The target is the putative endopeptidase Spr from Cytophagales.

Target sequence: MLFASCSSQRVARTATPQKQATAKAPREAASPKAEKAEKAEVVISTARAYLGTPYRYGGTDRKGIDCSGLLLCSFREADIKLPRTSAEQSSYGKAVSIYELRPGDLVFFSAKKWKGKVSHAGLVTEVRGKDEILFIHSSTSKGVVESNLLSPYYRNIFVKARRPF

Starting minibinder: SPEEEFKELMKQLRELQQKLVKLFHRFEDAGRDPEKFELLLIEVAYLMREVDVKMARGEGEDAIEEIRREIEEIKQNVPQ

Predicted complex (target, then binder):
């Protein structure tokens, strides 16, 4: 999948033909659960295409991207328009607890939790069990990388999670 | 003017960001724990957003002084 910037077009999908001669329901109608799983795949694969992209404050492309820019660009490919800032993104969608996280959920952090203001964000890519939840984010020091939410460092600054679909 | 002062704060934040990234990599290369620099970098990025928001709102000296204090706090917390 080629992603040059937030302006990338959505990947076209091939329709599945319906093939029943008698009075029957369509065989391959997508369920709401299957549609959500497909959206999660699109968003995560889009974000992973940015791996190694350097951090840039206000950035939204392969030359540099910030934390909320990564999420905004990735969700655009699933026809979801997120707000521009991580603080605004932290109010989008359904609230979920850290114990209910699944791929496609958003996770938010604060460098100073006692101020109560979101300052960083990422996208859950994989839940590997009780000790490891991977999320992708644009780190100022590392650029776009996947990190473990349950590491002491990220767990300590975690504030809340959201489910946009 | 307040706008000129906010732009000066943004310049200071960019310079601090660059310094902290260099220190992160120096610690990492030396086998020392660099993770405290990542926390400080998250604070710097937050303040850069605050400068933009407050400048766009036309806020004045109180906001500028608050951000100045936050920058100094970060500098005092830089690991040696």
């Amino acid at each position: 999948m080629l992603f040059a910037s937030c302006s990338s077009q959505r990947v076209a999908r091939t329709a599945t033909p319906q093939k029943q001669a008698t009075a029957k329901a369509p065989r391959e109608a997508a369920s709401p659960k299957a549609e959500k799983a497909e959206k999660a795949e699109v968003v995560i694969s889009t974000a992973r295409a940015y791996l190694g992209t350097p951090y840039r404050y206000g950035g939204t492309d392969r030359k540099g991207i910030d934390c909320s820019g990564l999420l905004l660009c990735s969700f655009r490919e699933a026809d979801i328009k997120l707000p521009r800032t991580s603080a605004e993104q932290s109010s989008y969608g359904k609230a979920v607890s850290i114990y209910e996280l699944r791929p496609g959920d958003l996770v938010f952090f604060s460098a100073k939790k006692w101020k109560g203001k979101v300052s960083h964000a990422g996208l859950v890519t994989e839940v590997r069990g009780k000790d490891e939840i991977l999320f992708i984010h644009s780190s100022t020091s590392k650029g776009v990388v996947e990190s473990n939410l349950l590491s002491p460092y990220y767990r300590n600054i975690f504030v809340k999670a959201r489910r946009p679909f | 003017s307040p706008e000129e002062e906010f732009k000066e704060l943004m310049k200071q934040l960019r310079e601090l960001q660059q310094k902290l990234v260099k220190l992160f990599h120096r610690f990492e290369d030396a086998g020392r724990d660099p993770e405290k620099f990542e926390l400080l970098l998250i604070e710097v990025a937050y303040l850069m957003r605050e400068v933009d928001v407050k400048m766009a709102r036309g806020e004045g000296e109180d906001a500028i002084e608050e951000i100045r204090r936050e920058i100094e706090e970060i500098k005092q917390n830089v690991p040696q």

All structures and outcomes here come from computed models of the interface, not from binding measurements.

## Trial 1: Positions 24 and 70

Changing binder Phe24 to Val and Glu70 to Arg sharply decreased predicted affinity. In the parent, the best design so far, Phe24 in helix 1 rested against target Ser141 and Lys142, while Glu70 in helix 3 formed salt bridges with target Lys112 and Lys115. The variant could not be placed reliably. Valine's shorter reach or arginine's repulsion from the lysines could be responsible.

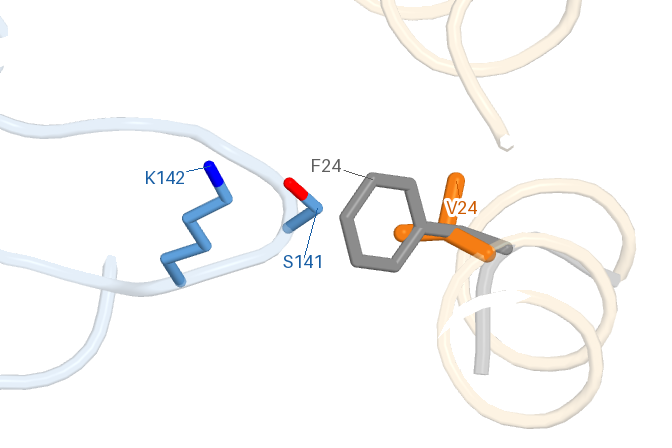
Phe24 to Val on the parent's pose near target Ser141 and Lys142, with the old side chain gray, the new one orange and target residues blue. Throughout, dashed lines are the polar contacts of just the one model drawn; a bond that most other predictions lack is treated as absent in the text.

## Trial 2: Positions 39 and 70

With Leu39 to Glu and Glu70 to Asn, predicted affinity increased. Leu39 in helix 2 had contacted target Ala111 and Tyr153, whereas glutamate only grazed Lys112 and Tyr153. Asn70 traded the old salt bridges for a hydrogen bond to target Lys113 and contact with Trp114. Binder Glu43 and Tyr46 also reached that tryptophan, perhaps outweighing lost contacts such as binder Ile42's with target Ser119 and His120. Both edits were carried forward.

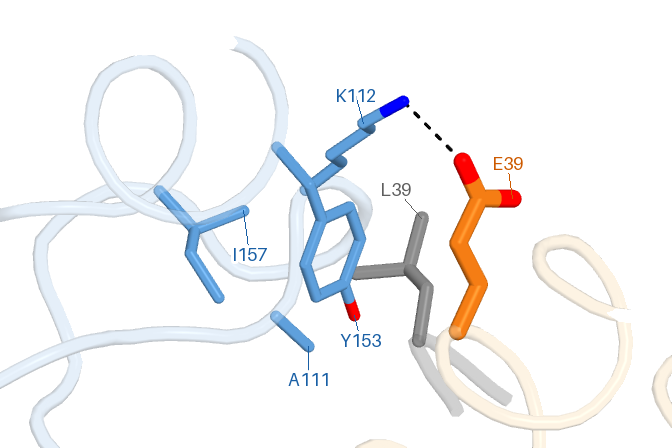
Leu39 to Glu beside target Ala111, Lys112 and Tyr153.

## Trial 3: Positions 42 and 48

Ile42 to Leu and Met48 to Val, both in helix 2, increased predicted affinity. Isoleucine had touched only target Ala111; leucine, which branches farther from the backbone, also reached Ser110 and His120. Val48 stayed against target Tyr57 but lost the backbone hydrogen bond to it. Binder Glu39 gained hydrogen bonds to target Tyr153 and the Lys112 backbone, suggesting a better-seated helix. This variant became the parent.

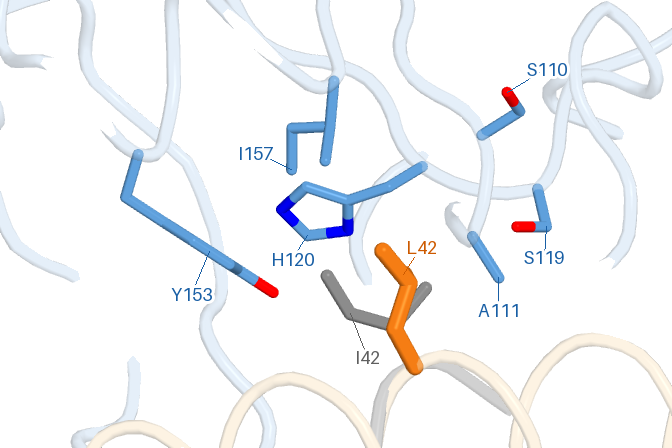
Ile42 to Leu among target Ser110, Ala111 and His120.

## Trial 4: Positions 38 and 52

Glu38 to Asp together with Asp52 to Asn caused a large decrease in predicted affinity. From helix 2, Glu38 had hydrogen-bonded to target Ser141 and leaned on Tyr153, while Asp52 hydrogen-bonded to target Tyr57. The new binding arrangement was uncertain. Aspartate may be too short at 38, and neutral asparagine may be a weaker acceptor at 52. Neither edit was kept.

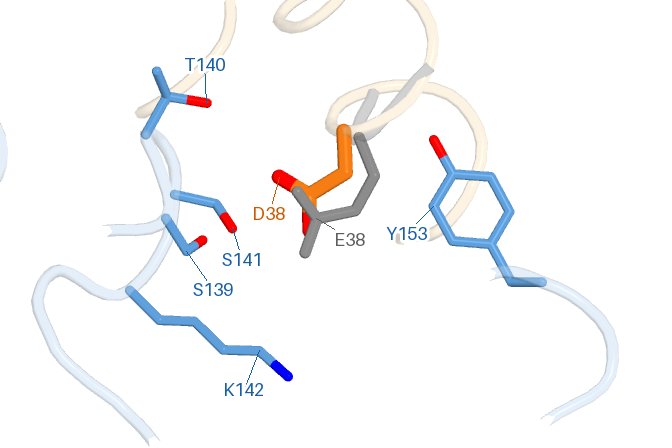
Glu38 to Asp on the parent's pose, near target Ser141 and Tyr153.

## Trial 5: Positions 24 and 39

After Phe24 to Leu and Glu39 to Lys, predicted affinity decreased steeply, and no dependable complex emerged. Lysine cannot accept hydrogen bonds as Glu39 could, and it would bring positive charge beside target Lys112. Leucine also removed the ring that lay against target Ser141 and Lys142. The parent stayed.

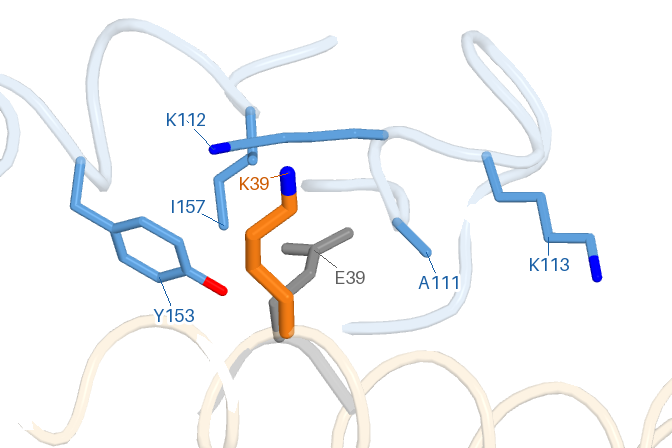
Glu39 to Lys on the parent's pose, near target Lys112 and Tyr153.

## Trial 6: Positions 17 and 42

Gln17 to Asn and Leu42 to Val decreased predicted affinity greatly, leaving the binder's position unresolved. Gln17 in helix 1 had only brushed target Tyr55 and Thr140, while Leu42 fitted against Ser110, Ala111 and His120. Shortening the leucine therefore seems the likelier cause, although it was not tested alone. Both edits were dropped.

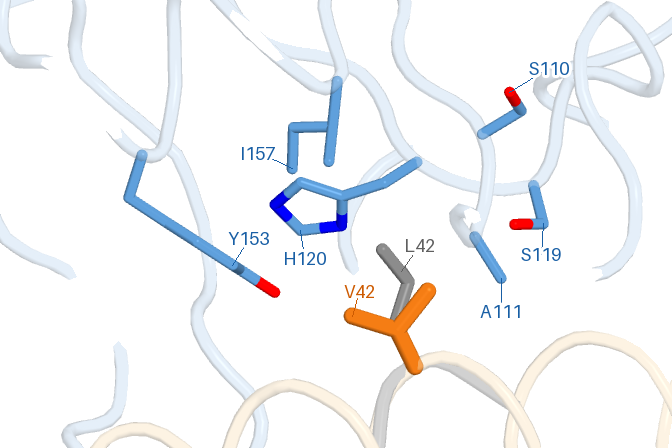
Leu42 to Val on the parent's pose, near target Ser110, Ala111 and His120.

## Trial 7: Positions 25 and 48

When His25 to Phe was paired with Val48 to Met, predicted affinity increased. His25 in helix 1 had hydrogen-bonded to the backbone of target Ser141. Phenylalanine instead joined binder Phe24 against Ser141 and Lys142, plausibly because a nonpolar ring suits the hydrocarbon stretch of a lysine. The restored Met48 regained its backbone hydrogen bond to target Tyr57. Either edit may have helped, and both entered the parent.

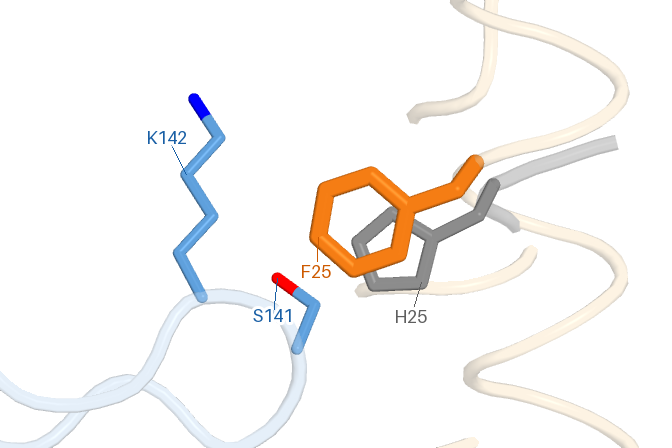
His25 to Phe beside target Ser141 and Lys142.

## Trial 8: Positions 38 and 41

Glu38 to Tyr with Leu41 to Thr brought a steep decrease in predicted affinity and no trustworthy structure. Tyrosine may be too bulky where glutamate had hydrogen-bonded to target Ser141. Threonine offers less nonpolar surface than Leu41 in helix 2 had laid against target Thr140 and Ser141. The variant was set aside.

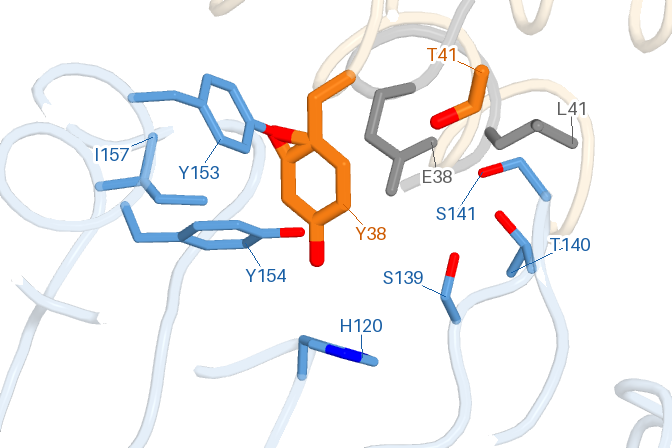
Glu38 to Tyr and Leu41 to Thr near target Thr140, Ser141 and Tyr153.

## Trial 9: Positions 43 and 47

Editing Glu43 to Ile and Leu47 to Val in helix 2 decreased predicted affinity. Ile43 kept glutamate's contacts with target Lys113 and Trp114 and added Ala111, but the shorter Val47 lost hold of Trp114. Binder Glu39 also lost hydrogen bonds to target Tyr153 and the Lys112 backbone, and Phe25 left Lys142. The added contact apparently could not compensate, so the parent remained.

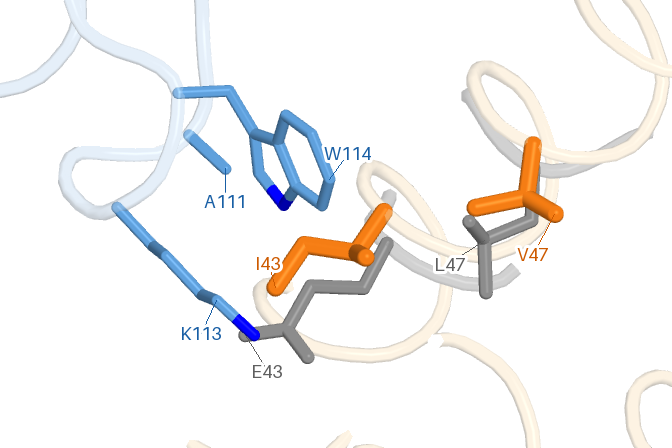
Glu43 to Ile and Leu47 to Val near target Ala111, Lys113 and Trp114.

## Trial 10: Positions 21 and 24

With Val21 to Gln and Phe24 to Gln in helix 1, predicted affinity decreased. Val21 had made only glancing contact, whereas Gln21 hydrogen-bonded to the backbone of target Thr140, and Gln24 to Ser141. However, Phe24's packing was gone, binder Phe25 left target Ser141 and Lys142, and binder Arg49 lost its bond to target Ser86. Exposed hydrogen bonds compete with water and may poorly replace aromatic packing. The edits were discarded.

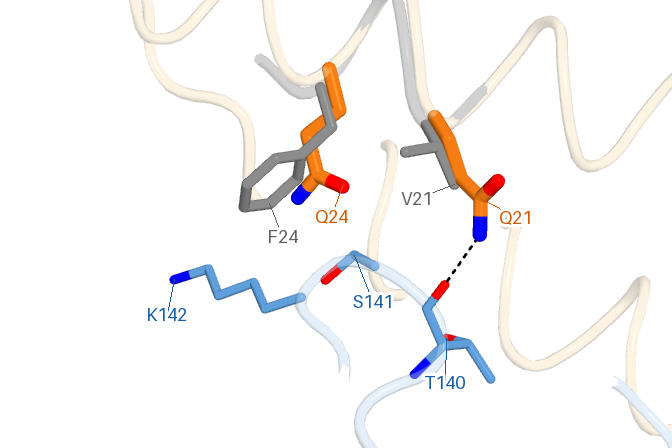
Val21 to Gln and Phe24 to Gln beside target Thr140, Ser141 and Lys142.

## Trial 11: Positions 24 and 73

Phe24 to Leu and Glu73 to Gly decreased predicted affinity. Leu24 touched target Ser141 but not Lys142, and binder Phe25 again lost both, suggesting that it relies on its neighbor. Glycine removed helix 3's salt bridge to target Lys113, though binder Glu28 gained one to Lys142. Leu24 allowed a defined complex here, hinting that Lys39 did more of the harm in trial 5, albeit on another parent. Neither edit advanced.

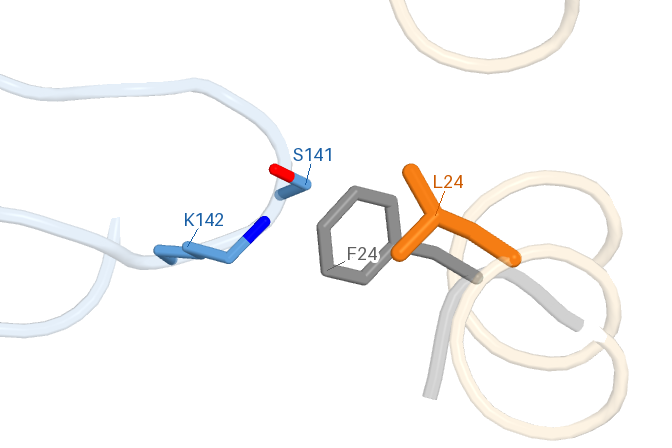
Phe24 to Leu beside target Ser141 and Lys142.

## Trial 12: Positions 43 and 46

Glu43 to Lys and Tyr46 to Asn produced a large decrease in predicted affinity, with no reliable placement. Tyr46 in helix 2 had spanned target Trp114, Lys117 and Ser119, a surface asparagine is probably too small to cover. Lys43 would also put like charge near target Lys113. The parent was retained.

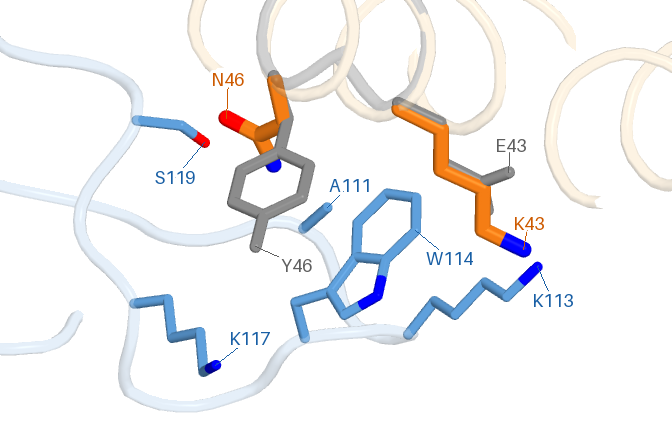
Glu43 to Lys and Tyr46 to Asn on the parent's pose, near target Lys113, Trp114 and Lys117.

## Trial 13: Positions 39 and 46

Following Glu39 to Gln and Tyr46 to Ile, predicted affinity decreased sharply. Gln39 lost glutamate's hydrogen bonds to target Lys112 and Tyr153 and merely skimmed the latter. Ile46 retained target Trp114 and Ser119 but missed Lys117. Binder Arg49 lost its hydrogen bonds to target Ser86 and the Val118 backbone. A new salt bridge from binder Glu50 to Lys117 was apparently insufficient, and the edits were dropped.

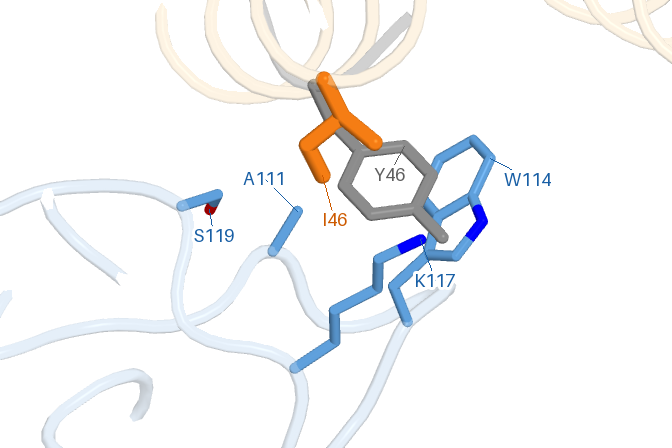
Tyr46 to Ile near target Trp114, Lys117 and Ser119.

## Trial 14: Positions 24 and 42

Phe24 to His and Leu42 to Phe greatly decreased predicted affinity. His24 kept target Ser141 but lost Lys142. Phe42 added target Ile157 to leucine's contacts with Ala111 and His120, while binder Glu39 exchanged hydrogen bonds to the Lys112 backbone and Tyr153 for a salt bridge with Lys112. The larger ring may have nudged helix 2, though the contacts hardly explain so large a decrease. The parent stood.

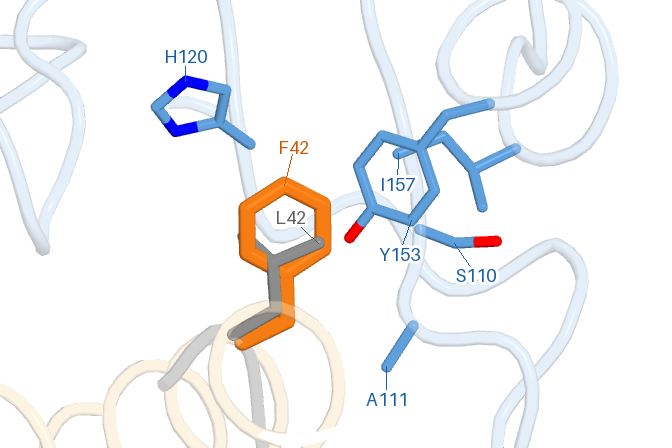
Leu42 to Phe among target Ala111, His120 and Ile157.

## Trial 15: Positions 38 and 73

With Glu38 to Asp and Glu73 to Arg came a large decrease in predicted affinity and an ill-defined complex. As in trial 4, aspartate may have fallen short of target Ser141. Arginine also reversed the charge that had paired with target Lys113, so the cause remained ambiguous. Neither edit was adopted.

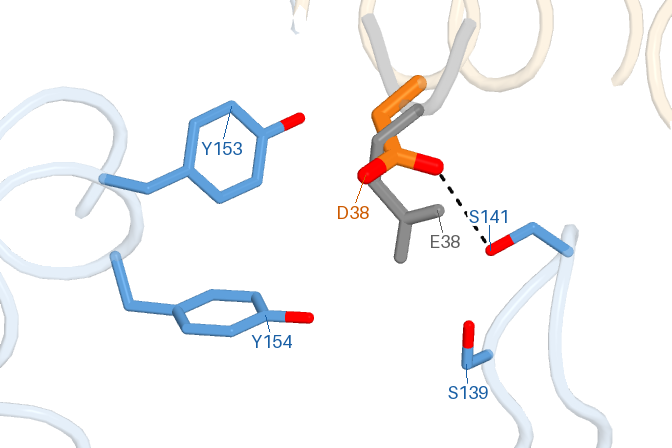
Glu38 to Asp near target Ser139, Ser141 and Tyr153.

## Trial 16: Positions 10 and 49

Met10 to Trp and Arg49 to Ile decreased predicted affinity steeply, and the binder could not be positioned with confidence. Arg49 in helix 2 had touched target Ser119 and hydrogen-bonded to Ser86 and the Val118 backbone, bonds that isoleucine's side chain cannot form. Met10 in helix 1 had scarcely reached target Tyr57, but tryptophan's bulk could also have interfered. The parent was unchanged.

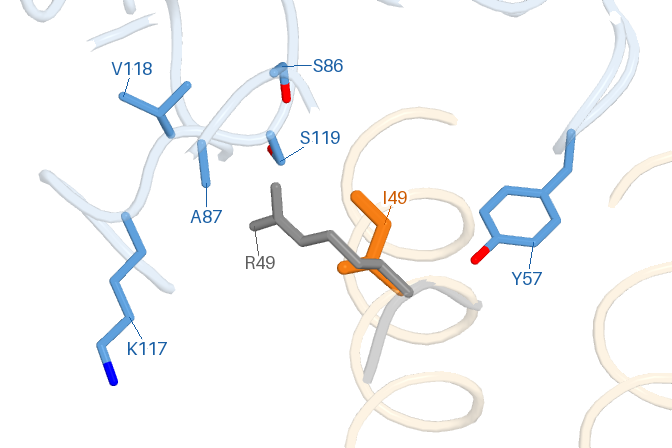
Arg49 to Ile on the parent's pose, near target Ser86, Val118 and Ser119.

## Trial 17: Positions 41 and 45

For Leu41 to Tyr with Ala45 to Gly, predicted affinity decreased greatly, and no convincing complex formed. Tyrosine may crowd target Thr140 and Ser141, where leucine had fitted. Ala45 had only light contact with target Tyr55, Tyr57 and Thr140, but glycine could destabilize helix 2. These edits were also left behind.

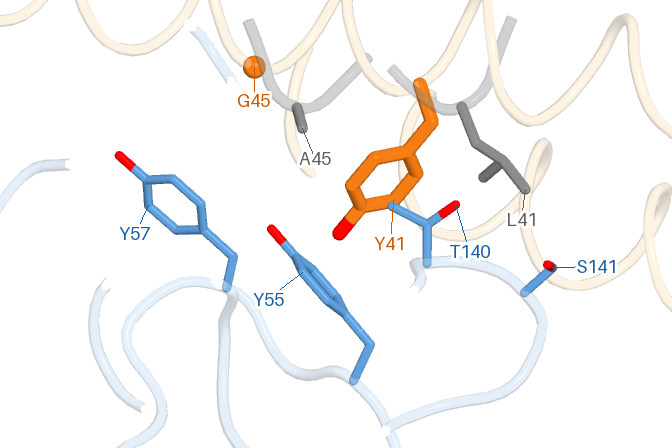
Leu41 to Tyr and Ala45 to Gly near target Tyr55, Tyr57, Thr140 and Ser141.

## What the predictions favor

The best design came from trial 7 and carried His25 to Phe, Leu39 to Glu, Ile42 to Leu and Glu70 to Asn. Its interface was modelled confidently, with a large increase in predicted affinity over the start.

Final sequence: SPEEEFKELMKQLRELQQKLVKLFFRFEDAGRDPEKFEELLLEVAYLMREVDVKMARGEGEDAIEEIRRNIEEIKQNVPQ

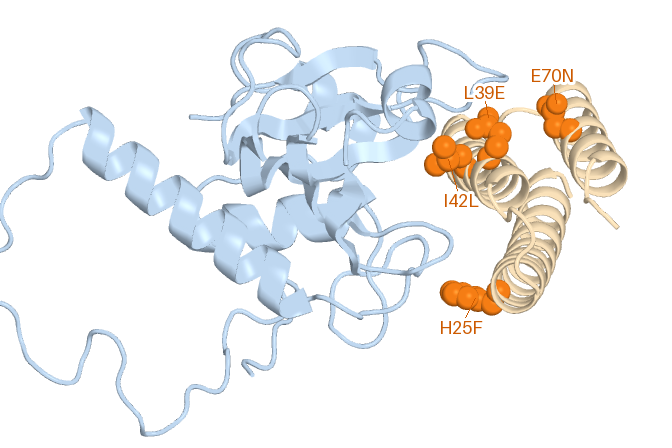
The final complex, with the target pale blue, the binder pale orange and side chains that differ from the start as orange spheres.

Because edits came in pairs, individual preferences remain inferences. The predictions favor an interface carried by binder helix 2, with glutamates at 38 and 39 to hydrogen-bond with target Ser141, Lys112 and Tyr153. Medium-sized leucines suit 41, against target Thr140 and Ser141, and 42, against Ala111 and His120. Binder Glu43, Tyr46 and Leu47 cover target Trp114, Arg49 donates hydrogen bonds to target Ser86 and Val118, and Met48 and Asp52 hold target Tyr57.

On the flanks, the models favor phenylalanines at 24 and 25 against target Ser141 and Lys142, and polar Asn70 and acidic Glu73 facing target Lys113. They argue against positive charges near the target's lysine-rich loop, resizing binder residues 38, 41 or 42, and giving up the rings of Phe24 or Tyr46.